Mutating a minibinder against a Sphingobacterium PqqD family protein

Target, a PqqD family protein or one domain of it: MKLREDLKLRNIGGEHIIVDPGQEMVDLSKVFTLNETAVFLWENLESKQFSIDFIIELLLETFDCDAEVARNDAQQFIDDLKKGGLIVE

Starting minibinder, 94 residues: SKKSYRPIYIYIYEQAYEHFPPPTEEDLKNPKEIEKEADKEAKDIKKEIKKKKKEGDDDEAEKLQRQLLRRLKRIVLYIQRIEKAAEEEEEEEQ

Computed backbone of the complex, before any changes:
């Protein structure tokens, strides 16, 4: 999996935001706001081919979360980004 | 020395496509000034949101939060148009 490379994570007034403009007249525009943990993941995954296992290990190495929590949250992160159209093959 | 874990949170806001005017010549010359103004405006709205929450006016705080996100979307879309226009000019010069 890869994150879309045409989208930038921006910090405006302390809000961490990604805006997907969509296609004119075809798509809805989407705004994503990310908390500090989501920002950490986005920044570490940018420009990389990654798997769910990579995300799980990154969470376990960095945070004091349980392995079960890390697995569930990593899956939810991927599912949310896939639904939002932020992940490409 | 691991950090304390705060669960991952992503909020998704969807809206119909909005037409924006093309960037003005002045904005194309000063894209960083647009970001500075956006940063200040966002901080001012966030300050008002905190005030309404302290007053117990959760309905108004929620309205301001939605206003904040809509304004940020519009500003970022405008910045993205400026960045795309600048990239196209560099490519044409080569």
């Amino acid at each position: 999996m890869k994150l879309r490379e045409d989208l930038k994570l921006r910090n405006i007034g302390g809000e961490h935001i990604i805006v997907d403009p969509g296609q004119e007249m075809v798509d809805l525009s989407k705004v994503f706001t990310l908390n500090e943990t989501a920002v950490f993941l986005w920044e570490n995954l940018e420009s990389k081919q990654f798997s769910i296992d990579f995300i799980i290990e990154l969470l376990l190495e960095t945070f004091d979360c349980d392995a079960e929590v890390a697995r569930n949250d990593a899956q939810q992160f991927i599912d949310d980004l896939k639904k939002g159209g932020l992940i490409v093959e | 020395s691991k950090k304390s874990y705060r669960p991952i949170y992503i909020y998704i806001y969807e809206q119909a496509y909005e037409h924006f005017p093309p960037p003005t010549e002045e904005d194309l010359k000063n894209p960083k000034e647009i970001e500075k103004e956006a940063d200040k405006e966002a901080k001012d709205i966030k300050k008002e949101i905190k005030k309404k929450k302290k007053e117990g006016d959760d309905d108004e705080a929620e309205k301001l939060q939605r206003q904040l996100l809509r304004r940020l979307k519009r500003i970022v879309l405008y910045i993205q148009r400026i960045e795309k226009a600048a990239e196209e000019e560099e490519e044409e010069e080569q």

The binder's first strand paired with the target strand running from S29 to T33. The loop before it lay along target F63, D73 and F77, while binder helices 2 and 3 covered the target from R10 to P21. Nothing was measured in a laboratory: all structures and effects were computed. Each candidate was compared with the reference, the best design up to that point.

Q to N at position 80 yielded a binder predicted to be tighter. In helix 3, the binder's glutamine had hydrogen bonded to the backbone of target V19. The shorter asparagine bonded to target R10 instead, perhaps a better match for its reach. This candidate became the reference.

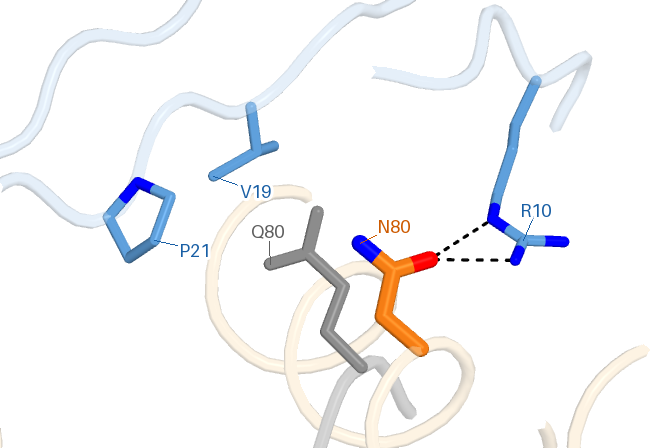
Q to N at position 80 near target R10, V19 and P21, with the old side chain gray, the new one orange and target residues blue. Throughout, dashed lines are the polar contacts of just the one model drawn; only those that persist from model to model count as bonds in the text.

For Q to R at position 15 with K to D at position 43, the takeaway was that predicted binding deteriorated sharply. Binder Q15 had joined the end of the strand to target S29 through backbone hydrogen bonds, whereas arginine only grazed L28 and S29. In helix 2, aspartate lost the lysine's contact with target G13. Either loss could have been responsible, and the pair was dropped.

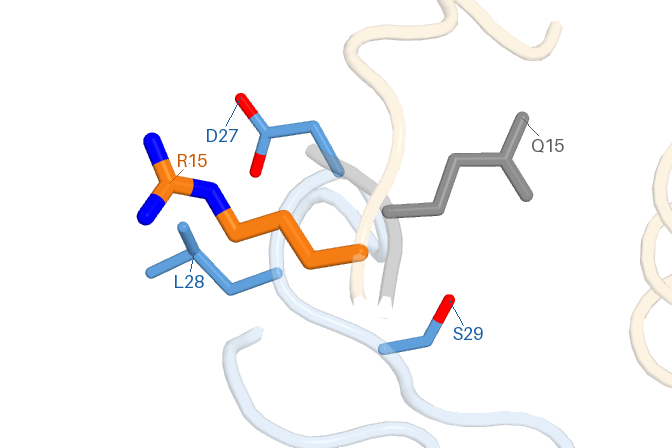
Q to R at position 15, with target D27, L28 and S29.

Modelled binding was impaired in the candidate carrying Y to L at position 17 and L to Q at position 77. The binder's loop tyrosine had rested against target P21 and E24, but leucine met D27 and L28 instead. In helix 3, the polar glutamine kept target V19 and lost P21. Both mutations thus uncovered that proline, a possible cause, and neither was kept.

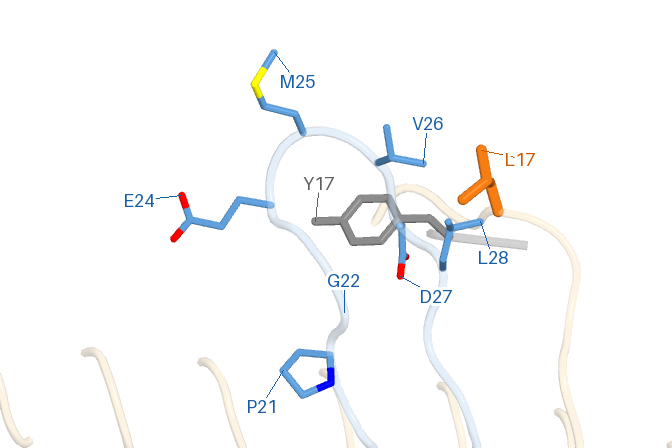
Y to L at position 17, with the target stretch from P21 to L28.

With E to Y at position 14, predicted binding improved. This binder strand residue touched target L28 and K30 before and after, but an aromatic ring probably covered the leucine and the lysine's hydrocarbon stem better than glutamate had. Although some hydrogen bonds to target S29 disappeared, the candidate became the reference.

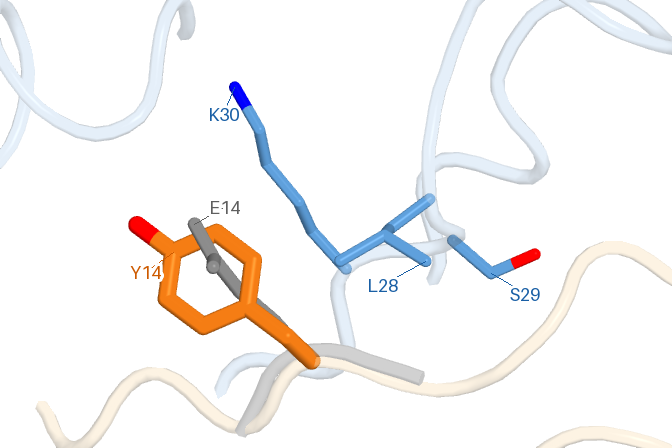
E to Y at position 14, with target L28, S29 and K30.

When L to R at position 69 and E to P at position 83 were made, binding was expected to be far poorer. The complex could not be modelled reliably, so the new contacts were unknown. Binder L69 had only brushed target V31 and T33, while E83 had formed salt bridges with K8 and R10. Proline removed that charge and may have distorted helix 3, though the arginine could also have hurt. Both were discarded.

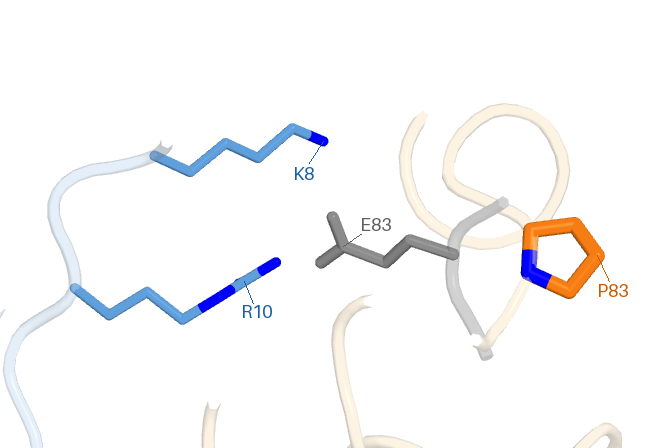
E to P at position 83, laid onto the earlier design's pose, with target K8 and R10.

Put simply, Y to R at position 11 left the binder predicted to stick about as before. Tyrosine and arginine alike hydrogen bonded to target T33 from backbone to backbone, which may explain why so different a side chain was tolerated. The reference stayed as it was.

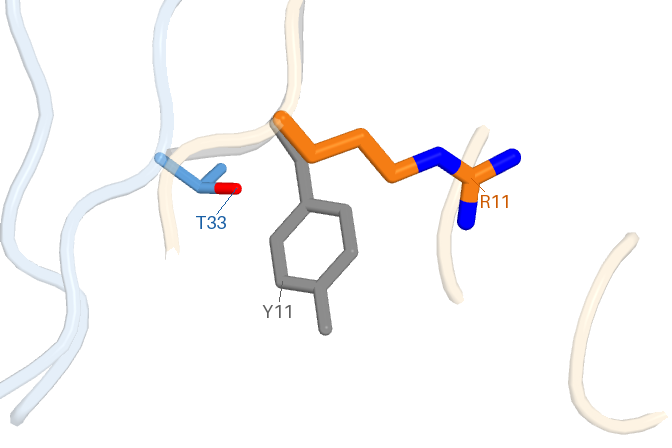
Y to R at position 11, with target T33.

K to P at position 3, together with K to F at position 73, yielded a looser binder in the prediction. In the binder's opening loop, proline kept the backbone bond to target D64 but lost the one to T62, consistent with its lack of an amide hydrogen. In helix 3, phenylalanine touched target V31 but not V19, which the lysine had also reached. The effects could not be separated, and the pair was set aside.

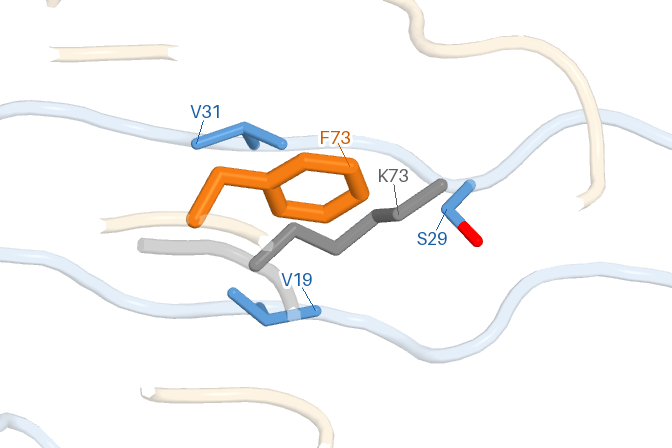
K to F at position 73, with target V19, S29 and V31.

The verdict on A to E at position 42 with V to E at position 76 was a steep fall in predicted binding, with no trustworthy arrangement of the complex. Binder A42 had sat against target I12, and V76 against R10 and V19. Forcing larger, charged side chains into these mostly hydrophobic contacts was a plausible cause. Neither was retained.

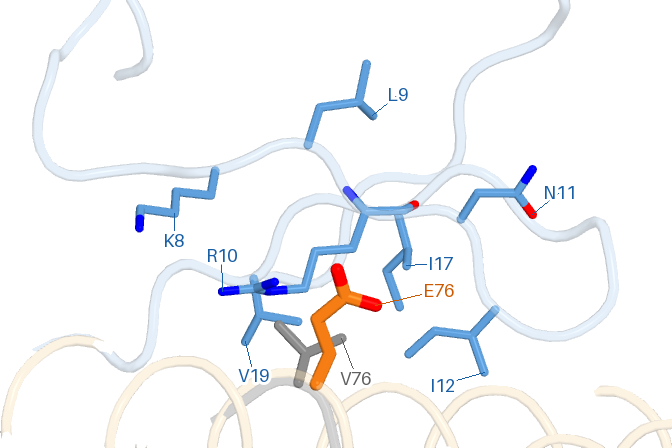
V to E at position 76, laid onto the earlier design's pose, with target residues including R10, I12, I17 and V19.

In terms of predicted binding, the candidate with Q to V at position 15 was impaired. Valine preserved the backbone pairing with target S29, but nearby binder Y17 lost contact with target P21, G22 and Q23. The cost may therefore have come from a shift in the following loop. The reference was unchanged.

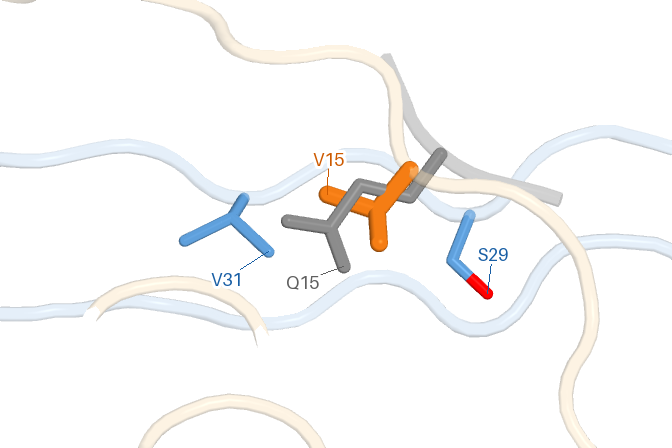
Q to V at position 15, with target S29 and V31.

With K to L at position 3 and L to M at position 69, computed binding improved. Leucine kept the lysine's backbone bonds to target T62 and D64, and offered F63 a fully nonpolar neighbor. The longer, flexible methionine settled against target T33, which binder L69 had hardly reached. Either could have supplied the gain, and both entered the reference.

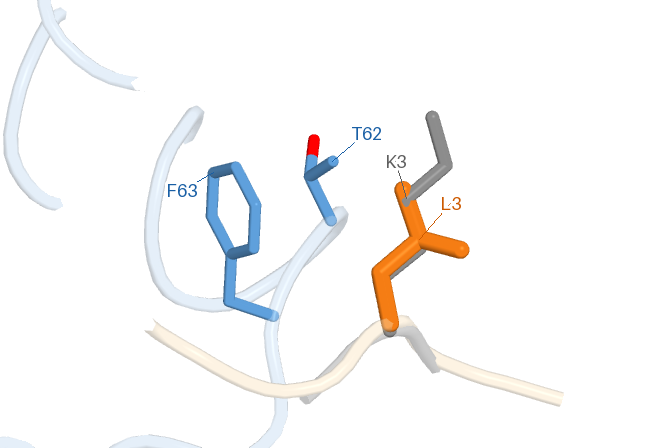
K to L at position 3, with target T62 and F63.

After L to I at position 3, binding was expected to be comparable. Isoleucine made the same backbone bonds to target T62 and D64 and still lay against F63, suggesting that this spot did not distinguish between the two hydrophobic shapes. Leucine stayed.

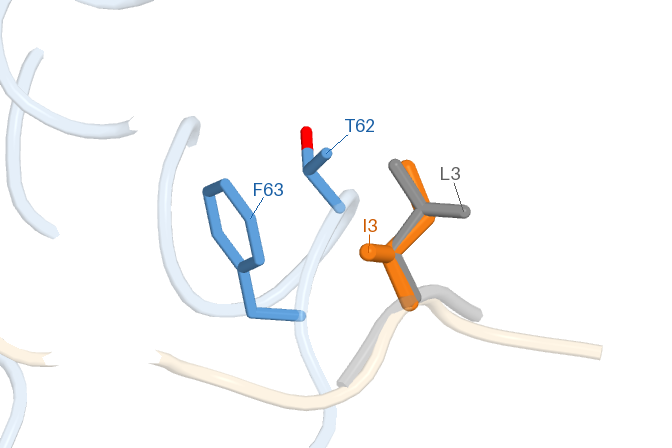
L to I at position 3, with target T62 and F63.

In short, I to L at position 12 made the binder stick much less tightly in the model. Either residue touched target K30 and F32, but with leucine, binder I10 lost its contacts with target A38 and L81. Isoleucine branches close to the backbone, which suits strands, and may have held this segment in place. The mutation was rejected.

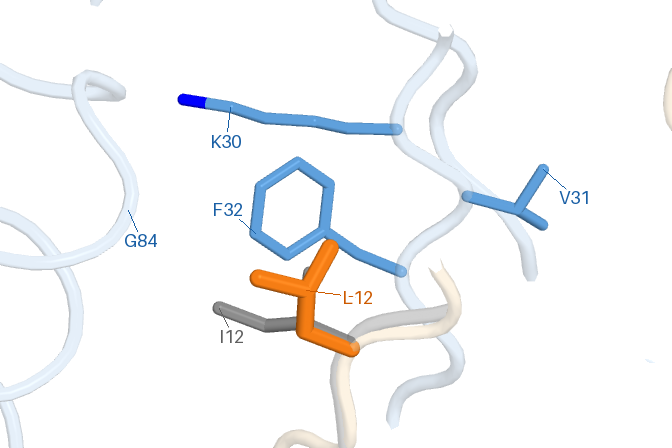
I to L at position 12, with target K30, V31, F32 and G84.

Y to E at position 14 with N to Q at position 80 yielded a far looser predicted binder. Both mutations restored starting residues. The binder's glutamate merely skimmed target L28 and K30, where tyrosine had nestled, and glutamine lost the asparagine's hydrogen bond to target R10. This agreed with the earlier single mutations, and Y14 and N80 remained.

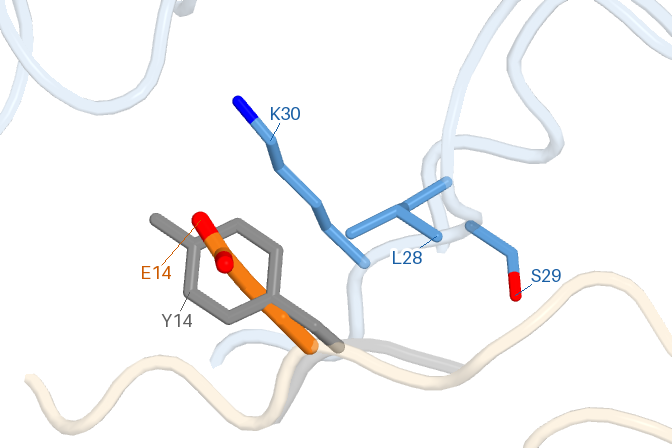
Y to E at position 14, with target L28, S29 and K30.

For Y to V at position 13, the takeaway was a large deterioration in modelled binding. Valine kept the backbone pairing with target V31 but lost the ring's contact with T33. Binder I10, I12 and Y14 also shed contacts, so the large side chain may have helped seat the whole strand. Tyrosine was kept.

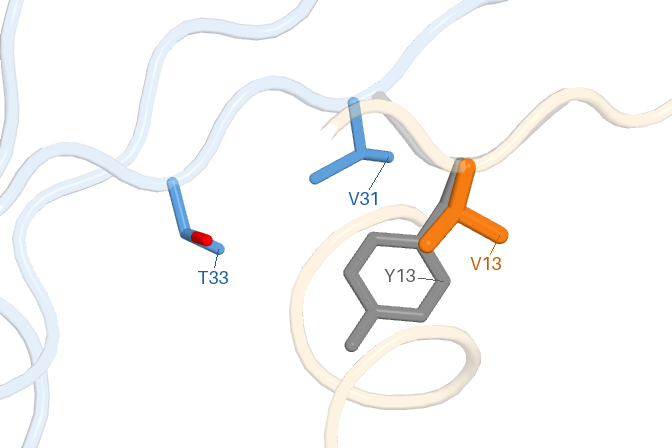
Y to V at position 13, with target V31 and T33.

Predicted binding was improved in the candidate combining Y to R at position 11 and Q to V at position 15. These strand positions kept their backbone bonds to target T33 and S29, respectively. Elsewhere, binder R6 gained a salt bridge with target E36, L68 met E15, and Y17 shifted toward M25. Tried singly on an earlier reference, the arginine had been neutral and the valine unfavorable, and the contacts did not clearly explain the difference. The pair was carried forward.

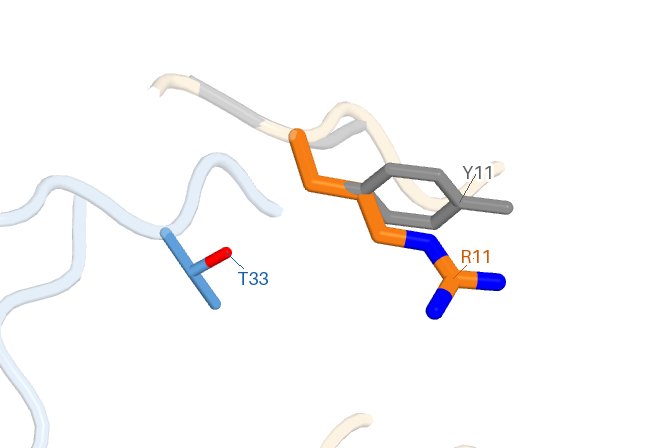
Y to R at position 11, with target T33.

With R to E at position 11 and L to I at position 72, predicted binding weakened greatly. Glutamate still paired with target T33, and isoleucine in helix 3 still touched target I12, E15 and I17. However, binder R6, L68 and M69 lost their contacts with target E36, E15 and T33, respectively. The charge reversal or the altered branching may have shifted the fit. Both were dropped.

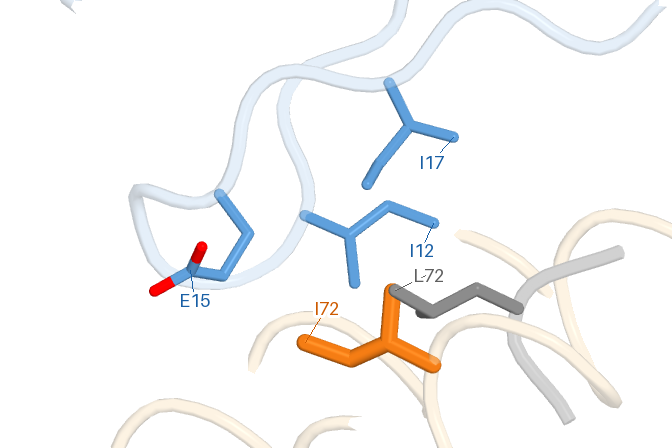
L to I at position 72, with target I12, E15 and I17.

When R to I at position 6 was made, binding was expected to be comparable. This binder loop residue traded its salt bridge with target E36 for a nonpolar contact with the same residue, while keeping its backbone bond to T37. The salt bridge thus appeared replaceable, but with no gain, arginine stayed.

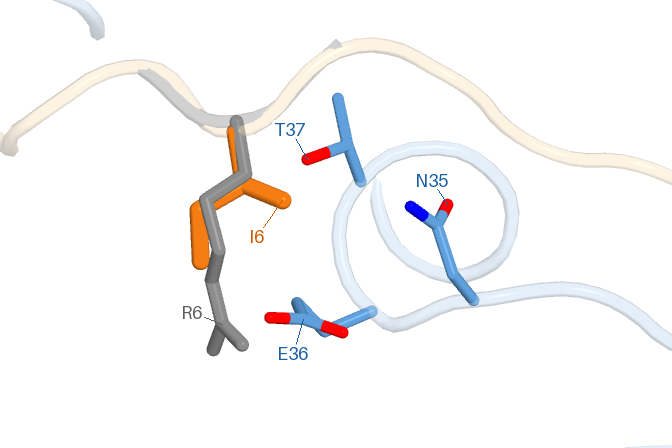
R to I at position 6, with target N35, E36 and T37.

The best design overall carried L3, R11, Y14, V15, M69 and N80. It had a confidently modelled interface and was predicted to bind far better than the start.

Final sequence: SKLSYRPIYIRIYYVAYEHFPPPTEEDLKNPKEIEKEADKEAKDIKKEIKKKKKEGDDDEAEKLQRQLMRRLKRIVLYINRIEKAAEEEEEEEQ

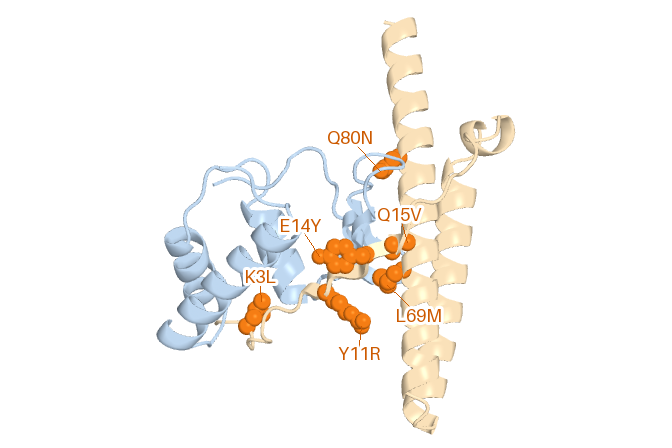
The final complex, with the target pale blue, the binder pale orange and side chains that differ from the start as orange spheres.

For this target, the predictions favored a binder strand paired backbone to backbone with target S29, V31 and T33. They favored isoleucine at binder position 12 against target F32, and tyrosines at 13 and 14 against T33, L28 and K30. Binder Y5, I8 and I10, never mutated, covered the patch around target F63, A38 and F77. Position 3 took leucine or isoleucine with its backbone bonds intact, and position 6 took arginine or isoleucine. Arginine at 11 and valine at 15 were favored only as a pair.

On the binder's helices, the predictions favored asparagine at 80 for target R10. The best design also kept small or hydrophobic residues at 42, 69, 72, 76 and 77, and a glutamate at 83 facing target K8 and R10. The clearest changes to avoid were leucine at 12 and valine at 13. Prolines at 3 or 83 and acidic residues at 11, 42, 43 or 76 also looked risky, although each was tried only alongside another mutation.